Shaping a nanobody against a DUF1653 protein

The target is a DUF1653 domain-containing protein, and the sequence shown may be just one domain of it. Its binding site combines strands, loops and a little helix, with aromatic side chains set among charged ones.

Target sequence: MKSANEDYCGKYQHFKNKNLYEVIGVARHSETLEEMIIYKALYECEEFGKDQIWVRPKIMFFEQVEYEGSIVPRFMKIS

Starting nanobody sequence: EVQLVESGGGVVQPGGSLRLSCVASRIDIRYYIMAWYRQTPGNQRDWLATISTGGITKYADSVKGRFTVSRDNAKNTVYLQMNSLRPEDTALYYCRDVLDGYWGQGTLVTVSS

Predicted complex (target, then binder):
Amino acid sequence: MKSANEDYCGKYQHFKNKNLYEVIGVARHSETLEEMIIYKALYECEEFGKDQIWVRPKIMFFEQVEYEGSIVPRFMKIS
Amino acid sequence: EVQLVESGGGVVQPGGSLRLSCVASRIDIRYYIMAWYRQTPGNQRDWLATISTGGITKYADSVKGRFTVSRDNAKNTVYLQMNSLRPEDTALYYCRDVLDGYWGQGTLVTVSS
């Protein structure tokens, strides 16, 4: 059985700010059992610095959102 | 599309207090990190305070101890309680959905002597 991480890993672009992220894994929240996407910013910003690692529920990471009159993925996989 | 609407700005004397509100729509703030910023003419927006989904807060040194960020998820609203206001706190105040980058239109706070 292939790891769930292999299906989701790769580079993604945020729908609004167009910044790039790398999904580096999938985790399970130990208390809620919710699946979480582990992703790293591929940009530097003053507030969070360089290479900030984020965690977000899988459902929210892959959610489609309304933007400028269209329904688009929050993160689009680009590679 | 997500909208954030700030209110509660106004004119106040130095040493006074104001409470700003940010009402969100088309987003459930329960699941989002929210923040407050302020801006003076000709300058970048300055970060002031952040509140996590779990209620953990962080503050810029310039406002620590004077400002308090809070959330009321049932009302889909974030607050900024501003105490001990100074003339240098005069600015347009914005709330922000941090990770998706939405901003409100701002509410003006003027602290005049």

All structures and binding outcomes here are computed, and none has been measured. Residues are numbered sequentially along each chain, without an antibody numbering scheme.

In the starting nanobody's third binding loop, CDR3, Val98 rests on target Phe48, and Leu99 on target Trp54 and Arg56. Asp100 meets target His14, Phe15, Arg56 and Arg74, while Gly101 and Tyr102 adjoin target Lys16. From CDR1, Tyr31 and Tyr32 cover target Met60. From the framework, Glu1 reaches target Glu66, Tyr67 and Glu68, and Tyr37 hydrogen bonds to target Glu47. Each round makes substitutions in the template, meaning the best nanobody so far.

Round 1 changes leucine 99 to tryptophan, and the predicted consequence is a gain in binding. The new side chain keeps the contact with target Trp54 and exchanges target Arg56 for Phe48. Next door, binder Asp100 loses its packing against target His14 and its salt bridge to target Arg56. A broad indole ring probably suits these aromatic partners well enough to outweigh the losses. Trp99 enters the template.

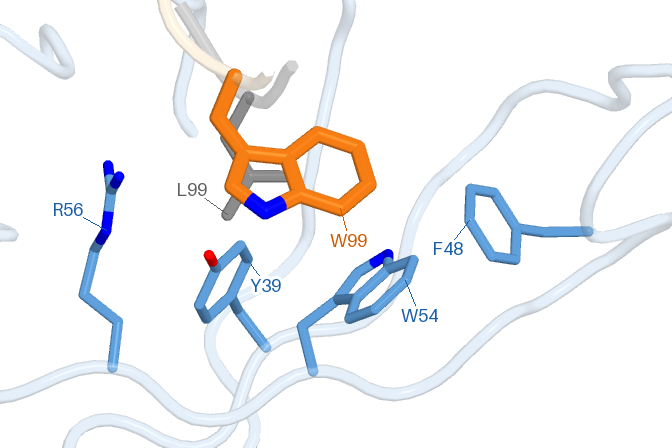
Leucine 99 (gray, old) to tryptophan (orange, new), with target Tyr39, Phe48, Trp54 and Arg56 in blue. In every panel, a dashed line is a polar contact in that particular model; some don't hold up in repeat predictions, and the text doesn't count them.

Round 2 changes arginine 26 to lysine and tyrosine 102 to arginine. Predicted affinity falls far below the template's. Arg26, in CDR1, forms a salt bridge with target Glu66, and Tyr102 lies against target Phe15 and Lys16, but the variant cannot be placed reliably. A positive charge beside that lysine may be unfavorable, although the two substitutions cannot be judged separately.

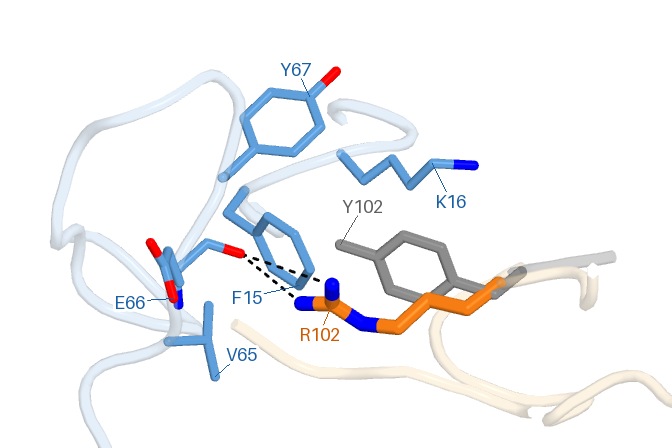
Tyrosine 102 to arginine, with target Phe15, Lys16, Glu66 and Tyr67.

With tyrosine 32 changed to aspartate in round 3, the nanobody likely ranks below the template as a binder. The tyrosine covers target Met60 and hydrogen bonds to target Glu63 and Arg74, whereas the short aspartate finds no lasting partner. Binder Glu1 also lets go, and new contacts with target Trp54 and Glu47 apparently fail to compensate.

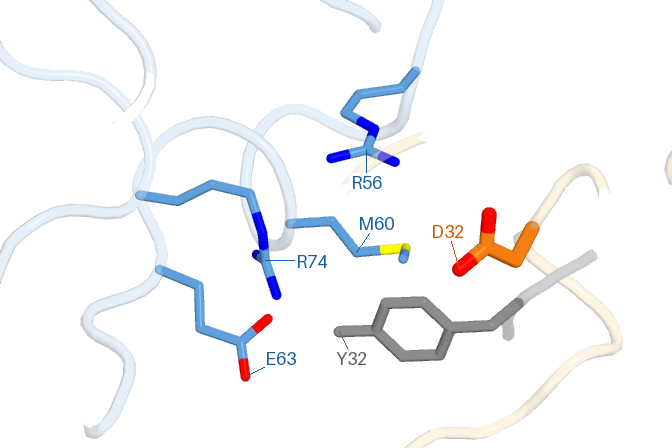
Tyrosine 32 to aspartate, with target Met60, Glu63 and Arg74.

Round 4 changes isoleucine 33 to leucine and tryptophan 99 to proline. With both in place, the target is predicted to be engaged far worse. No dependable complex emerges. Ile33, in CDR1, has no steady contact to lose, so suspicion falls on the proline, which removes the indole and constrains the loop's backbone.

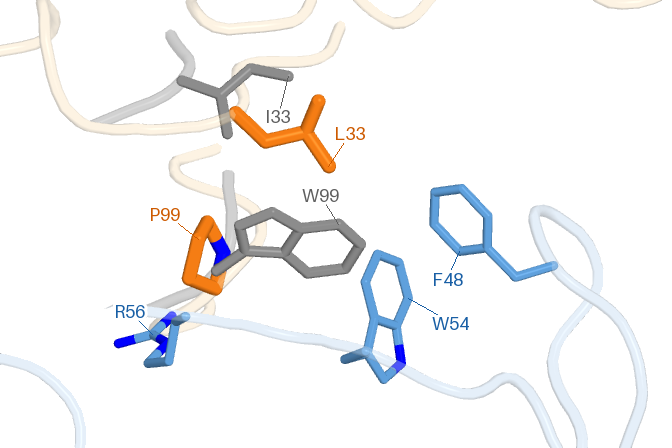
Tryptophan 99 to proline and isoleucine 33 to leucine, with target Phe48, Trp54 and Arg56.

Round 5 concerns tryptophan 99 to glutamate, and modelled binding worsens greatly. Again the nanobody has no convincing position on the target. A charged carboxylate is presumably a poor replacement for a large ring against target Phe48 and Trp54.

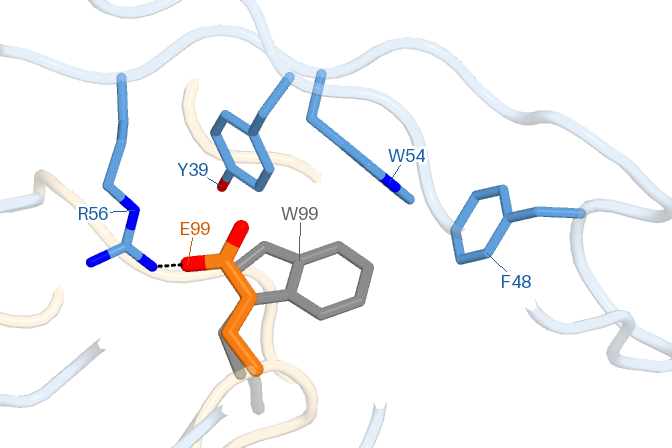
Tryptophan 99 to glutamate, with target Tyr39, Phe48, Trp54 and Arg56.

The verdict on round 6, isoleucine 33 to leucine with glycine 101 to aspartate, is improved predicted binding. Asp101 retains glycine's backbone hydrogen bond to target Lys16 and adds packing against target Asn17, and its charge may complement the lysine. Leu33 makes no persistent contact, and binder Tyr31 slips off target Met60. The aspartate is the more obvious explanation, but an indirect effect of the leucine remains possible. Both are carried forward.

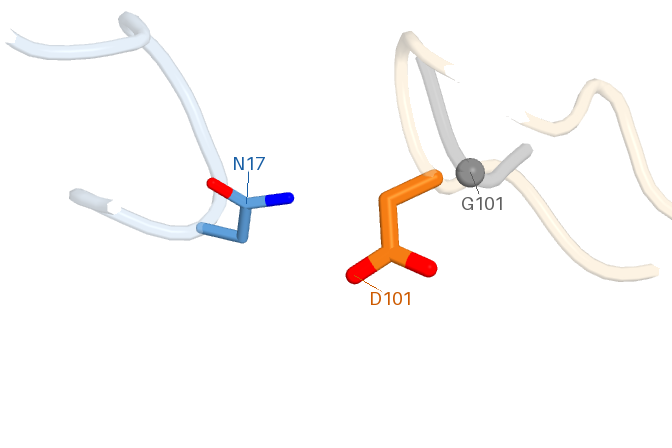
Glycine 101 to aspartate, with target Asn17.

Round 7 changes arginine 26 to valine and tyrosine 102 to lysine, for a predicted loss in binding. Valine gives up the salt bridge to target Glu66. Lysine only grazes target Lys16, a like charge, and leaves target Phe15. Either loss could matter, and new packing of binder Glu1 against target Glu66 does not make up the difference.

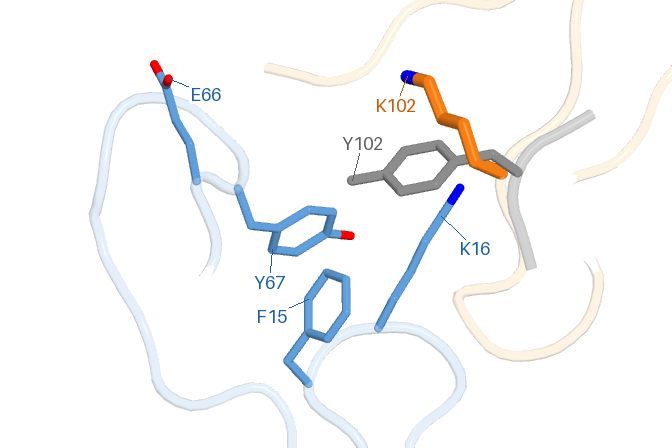
Tyrosine 102 to lysine, with target Phe15, Lys16, Glu66 and Tyr67.

Round 8 changes tyrosine 32 to phenylalanine and aspartate 100 to asparagine. Computed affinity is diminished. Phe32 still covers target Met60 but lacks the hydroxyl to bond with target Arg74. Neutral Asn100 hydrogen bonds to that arginine, yet loses the salt bridge and the contacts with target His14 and Phe15. Binder Trp99 also trades target Phe48 for Tyr21 and Tyr39. Both substitutions plausibly loosen the hold on the same arginine.

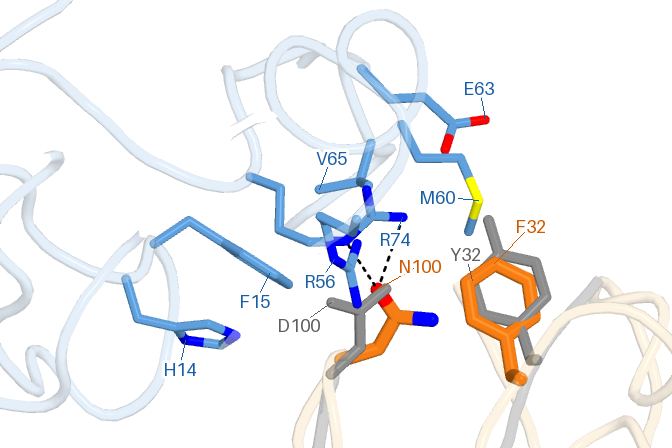
Aspartate 100 to asparagine and tyrosine 32 to phenylalanine, with target His14, Phe15, Met60 and Arg74.

With aspartate 101 changed to isoleucine in round 9, the nanobody likely ranks far below the template. The contacts with target Lys16 and Asn17 survive, and binder Tyr102 even gains a hydrogen bond to the backbone of target Glu66. The contacts therefore do not explain the result.

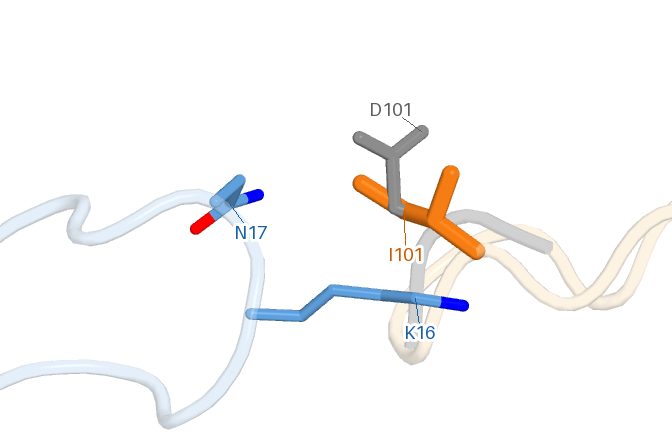
Aspartate 101 to isoleucine, with target Lys16 and Asn17.

Round 10 changes aspartate 100 to glutamate and tyrosine 102 to valine. The target is expected to be engaged far worse, and no trustworthy arrangement is found. Glutamate keeps the charge but may be too long to fit between target His14 and Arg74, while valine removes the ring lying on target Phe15. Either could be responsible.

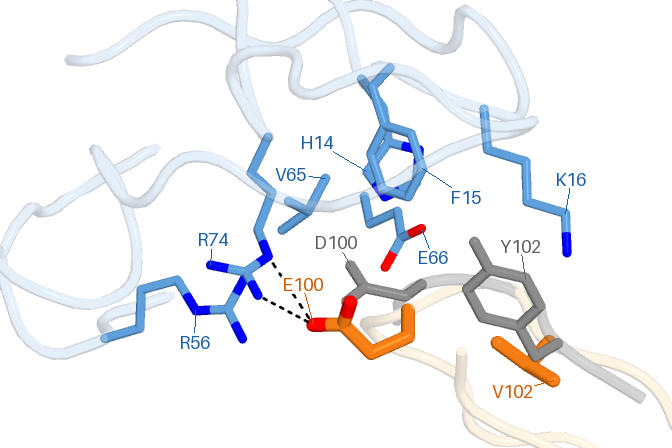
Aspartate 100 to glutamate and tyrosine 102 to valine, with target His14, Phe15, Lys16 and Arg74.

Round 11 concerns threonine 50 to asparagine and tyrosine 102 to phenylalanine, and modelled binding improves. Position 50, in CDR2, has no steady target contact before or after. Phe102 stays against target Phe15 and Lys16 and also reaches target Tyr67, while binder Glu1 gains packing against target Glu66. Losing the hydroxyl may let the ring settle better among its aromatic neighbors, though a contribution from Asn50 cannot be excluded. Both substitutions join the template.

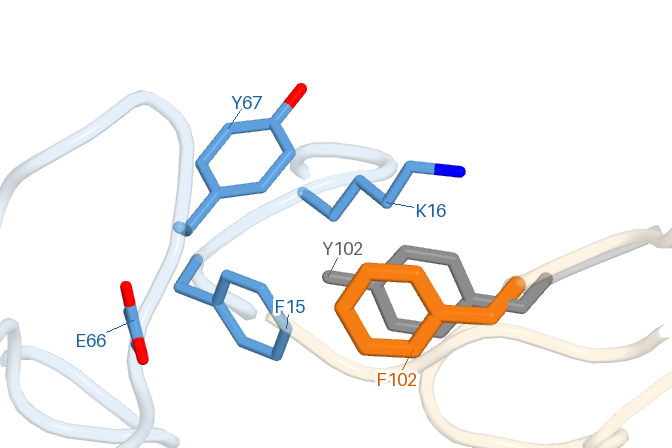
Tyrosine 102 to phenylalanine, with target Phe15, Lys16, Glu66 and Tyr67.

The verdict on round 12, aspartate 101 to glutamine, is much poorer predicted binding. As with isoleucine, the contacts with target Lys16 and Asn17 persist and offer no explanation. Since a polar and a nonpolar replacement both fare badly, aspartate's small size or negative charge may be what counts.

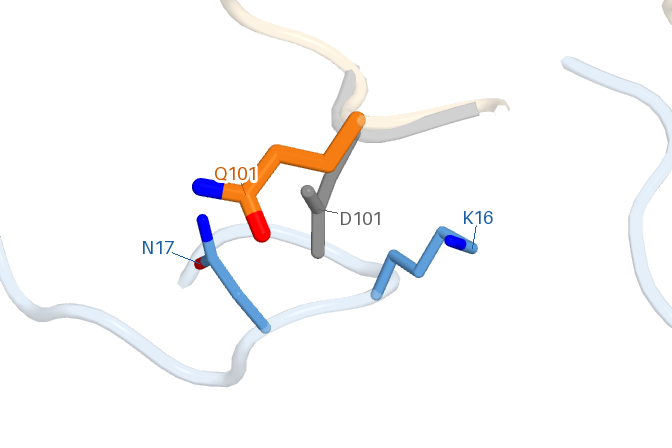
Aspartate 101 to glutamine, with target Lys16 and Asn17.

Round 13 changes tryptophan 99 to tyrosine and phenylalanine 102 to valine, for a large predicted loss in binding. Tyr99 keeps a backbone hydrogen bond to target His14 but leaves target Phe48 and Trp54 for Arg56, and Val102 scarcely reaches target Lys16. The nanobody shifts, gaining framework contacts with target Glu47 as binder Glu1 leaves target Glu66 and binder Tyr32 leaves target Met60. Together, the smaller side chains seem unable to hold the original seating.

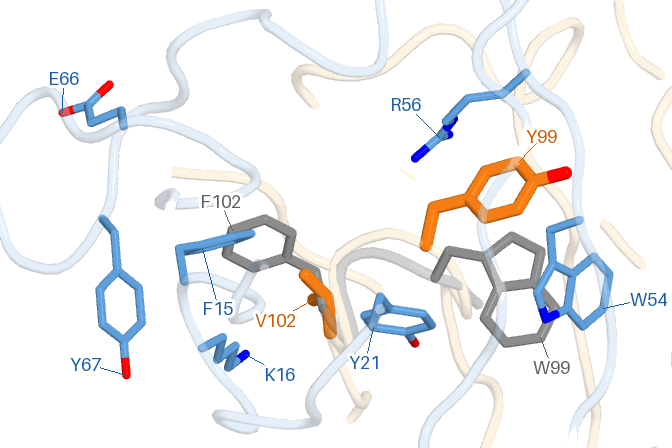
Tryptophan 99 to tyrosine and phenylalanine 102 to valine, with target Phe15, Lys16, Trp54 and Arg56.

Round 14 changes tyrosine 31 to arginine, and predicted affinity is roughly retained. In the current template Tyr31 again touches target Met60. Arginine preserves that contact and adds a salt bridge to target Glu63, whose benefit may be offset by the cost of shedding water from both charges. The template keeps its tyrosine.

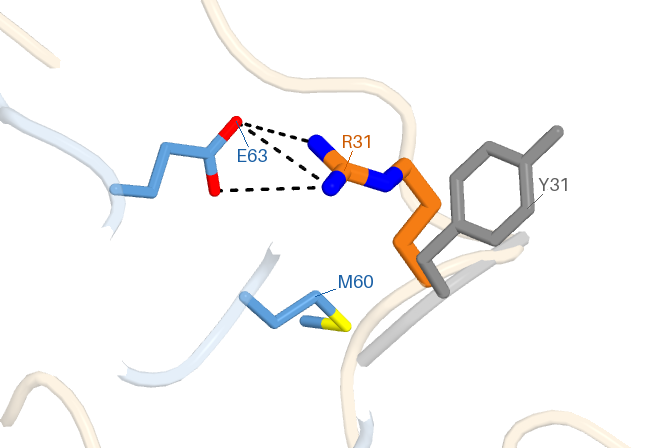
Tyrosine 31 to arginine, with target Met60 and Glu63.

With aspartate 100 changed to threonine in round 15, the nanobody likely ranks far below the template. Aspartate hydrogen bonds to target His14 and pairs with target Arg74, but the variant yields no reliable complex. Threonine cannot form the salt bridge, which is a plausible cause.

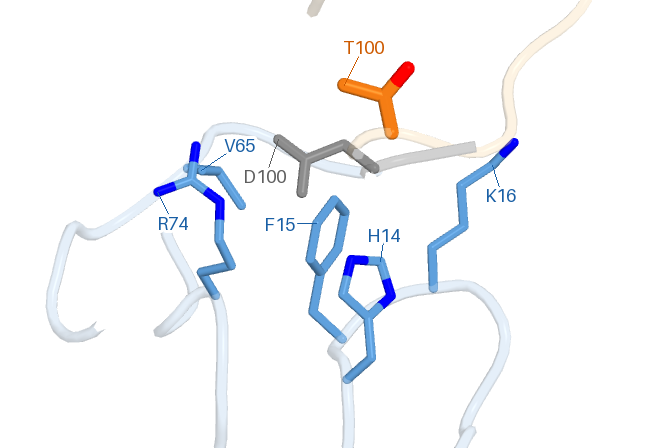
Aspartate 100 to threonine, overlaid on the template's pose, with target His14, Phe15 and Arg74.

Round 16 changes aspartate 100 to serine, and the target is predicted to be engaged far worse. The nanobody's placement is again uncertain. Serine lacks threonine's branching, so their shared result points to the missing carboxylate more than to crowding.

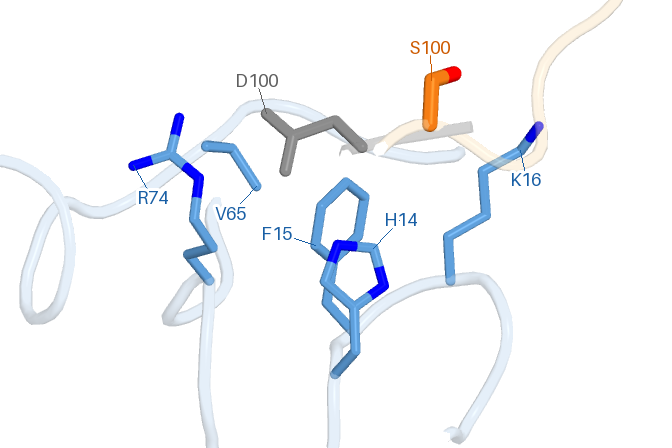
Aspartate 100 to serine, overlaid on the template's pose, with target His14, Phe15 and Arg74.

Round 17 concerns tyrosine 32 to proline and aspartate 101 to threonine, and modelled binding worsens sharply. Proline loses the tyrosine's contacts with target Met60 and Arg74. Threonine keeps those with target Lys16 and Asn17 but carries no charge. Both positions have proved sensitive on their own, so both may contribute.

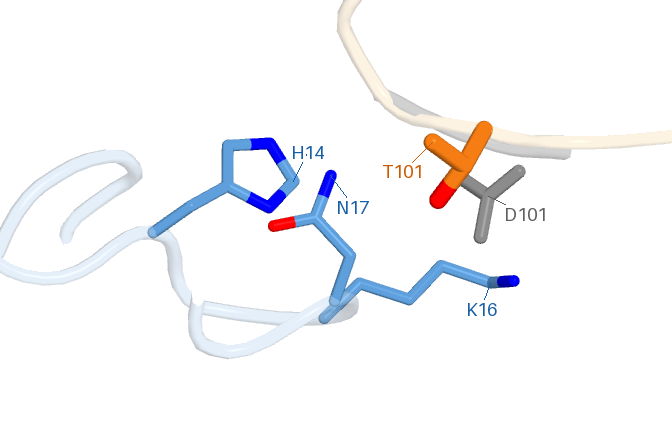
Aspartate 101 to threonine, with target His14, Lys16 and Asn17.

The verdict on round 18, tryptophan 99 to proline with phenylalanine 102 to tyrosine, is far poorer predicted binding. Proline abandons target Phe48 and Trp54 and only brushes target His14 and Arg56, while Tyr102 misses target Tyr67. Salt bridges appear from binder Arg96 to target Glu47 and from binder Asp100 to target Arg56, but they apparently cannot replace the aromatic packing.

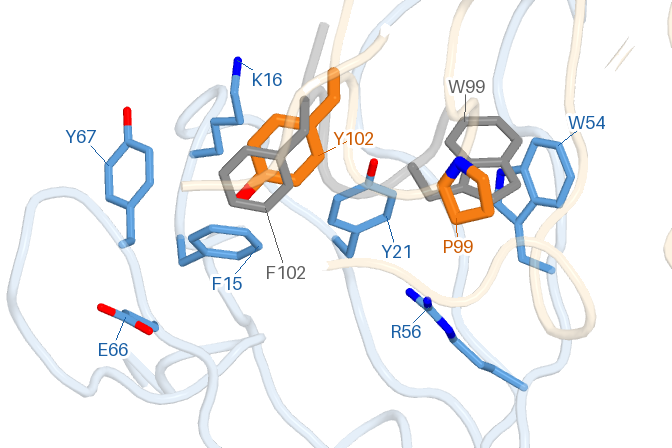
Phenylalanine 102 to tyrosine and tryptophan 99 to proline, with target Phe15, Trp54, Arg56 and Tyr67.

Round 19 changes tyrosine 31 to leucine, with essentially no difference in predicted binding. Leucine makes only glancing contact with target Met60, which suggests that the tyrosine's packing there contributes little. The template is unchanged.

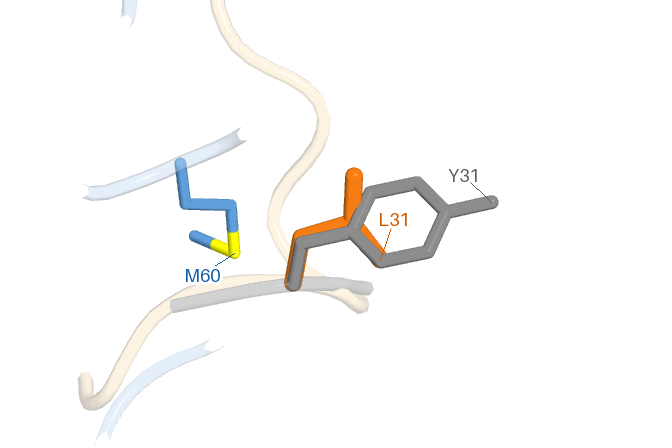
Tyrosine 31 to leucine, with target Met60.

The best design is the template from round 11, which is predicted, with a confidently modelled interface, to bind far better than the starting nanobody. It carries isoleucine 33 to leucine, threonine 50 to asparagine, leucine 99 to tryptophan, glycine 101 to aspartate and tyrosine 102 to phenylalanine.

Final nanobody sequence: EVQLVESGGGVVQPGGSLRLSCVASRIDIRYYLMAWYRQTPGNQRDWLANISTGGITKYADSVKGRFTVSRDNAKNTVYLQMNSLRPEDTALYYCRDVWDDFWGQGTLVTVSS

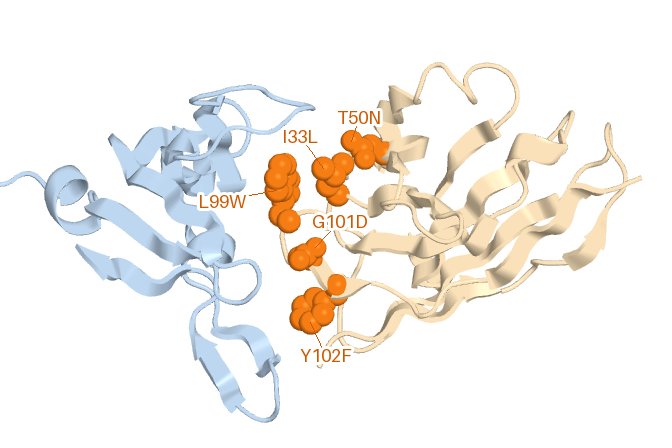
The final complex, with the target in pale blue, the nanobody in pale orange and the side chains that differ from the start as orange spheres.

Against this target, the predictions favor a CDR3 with two aspartates flanked by aromatic residues. Binder position 99 does best with tryptophan against target Phe48 and Trp54, and position 100 with aspartate between target His14 and Arg74. Position 101 favors aspartate beside target Lys16 and Asn17, for reasons the contacts leave open, and position 102 suits phenylalanine against target Phe15, Lys16 and Tyr67. Outside this loop, binder Tyr32 offers a ring to target Met60 and a hydroxyl to target Arg74, and binder Glu1 holds the loop around target Tyr67. Binder position 31 tolerates arginine or leucine, while the separate roles of positions 26, 33 and 50 are unresolved.

The predictions disfavor removing the rings at binder positions 32, 99 and 102 or replacing either aspartate with a neutral residue. Extra polar contacts toward the edge of the site do not rescue designs that give up these features.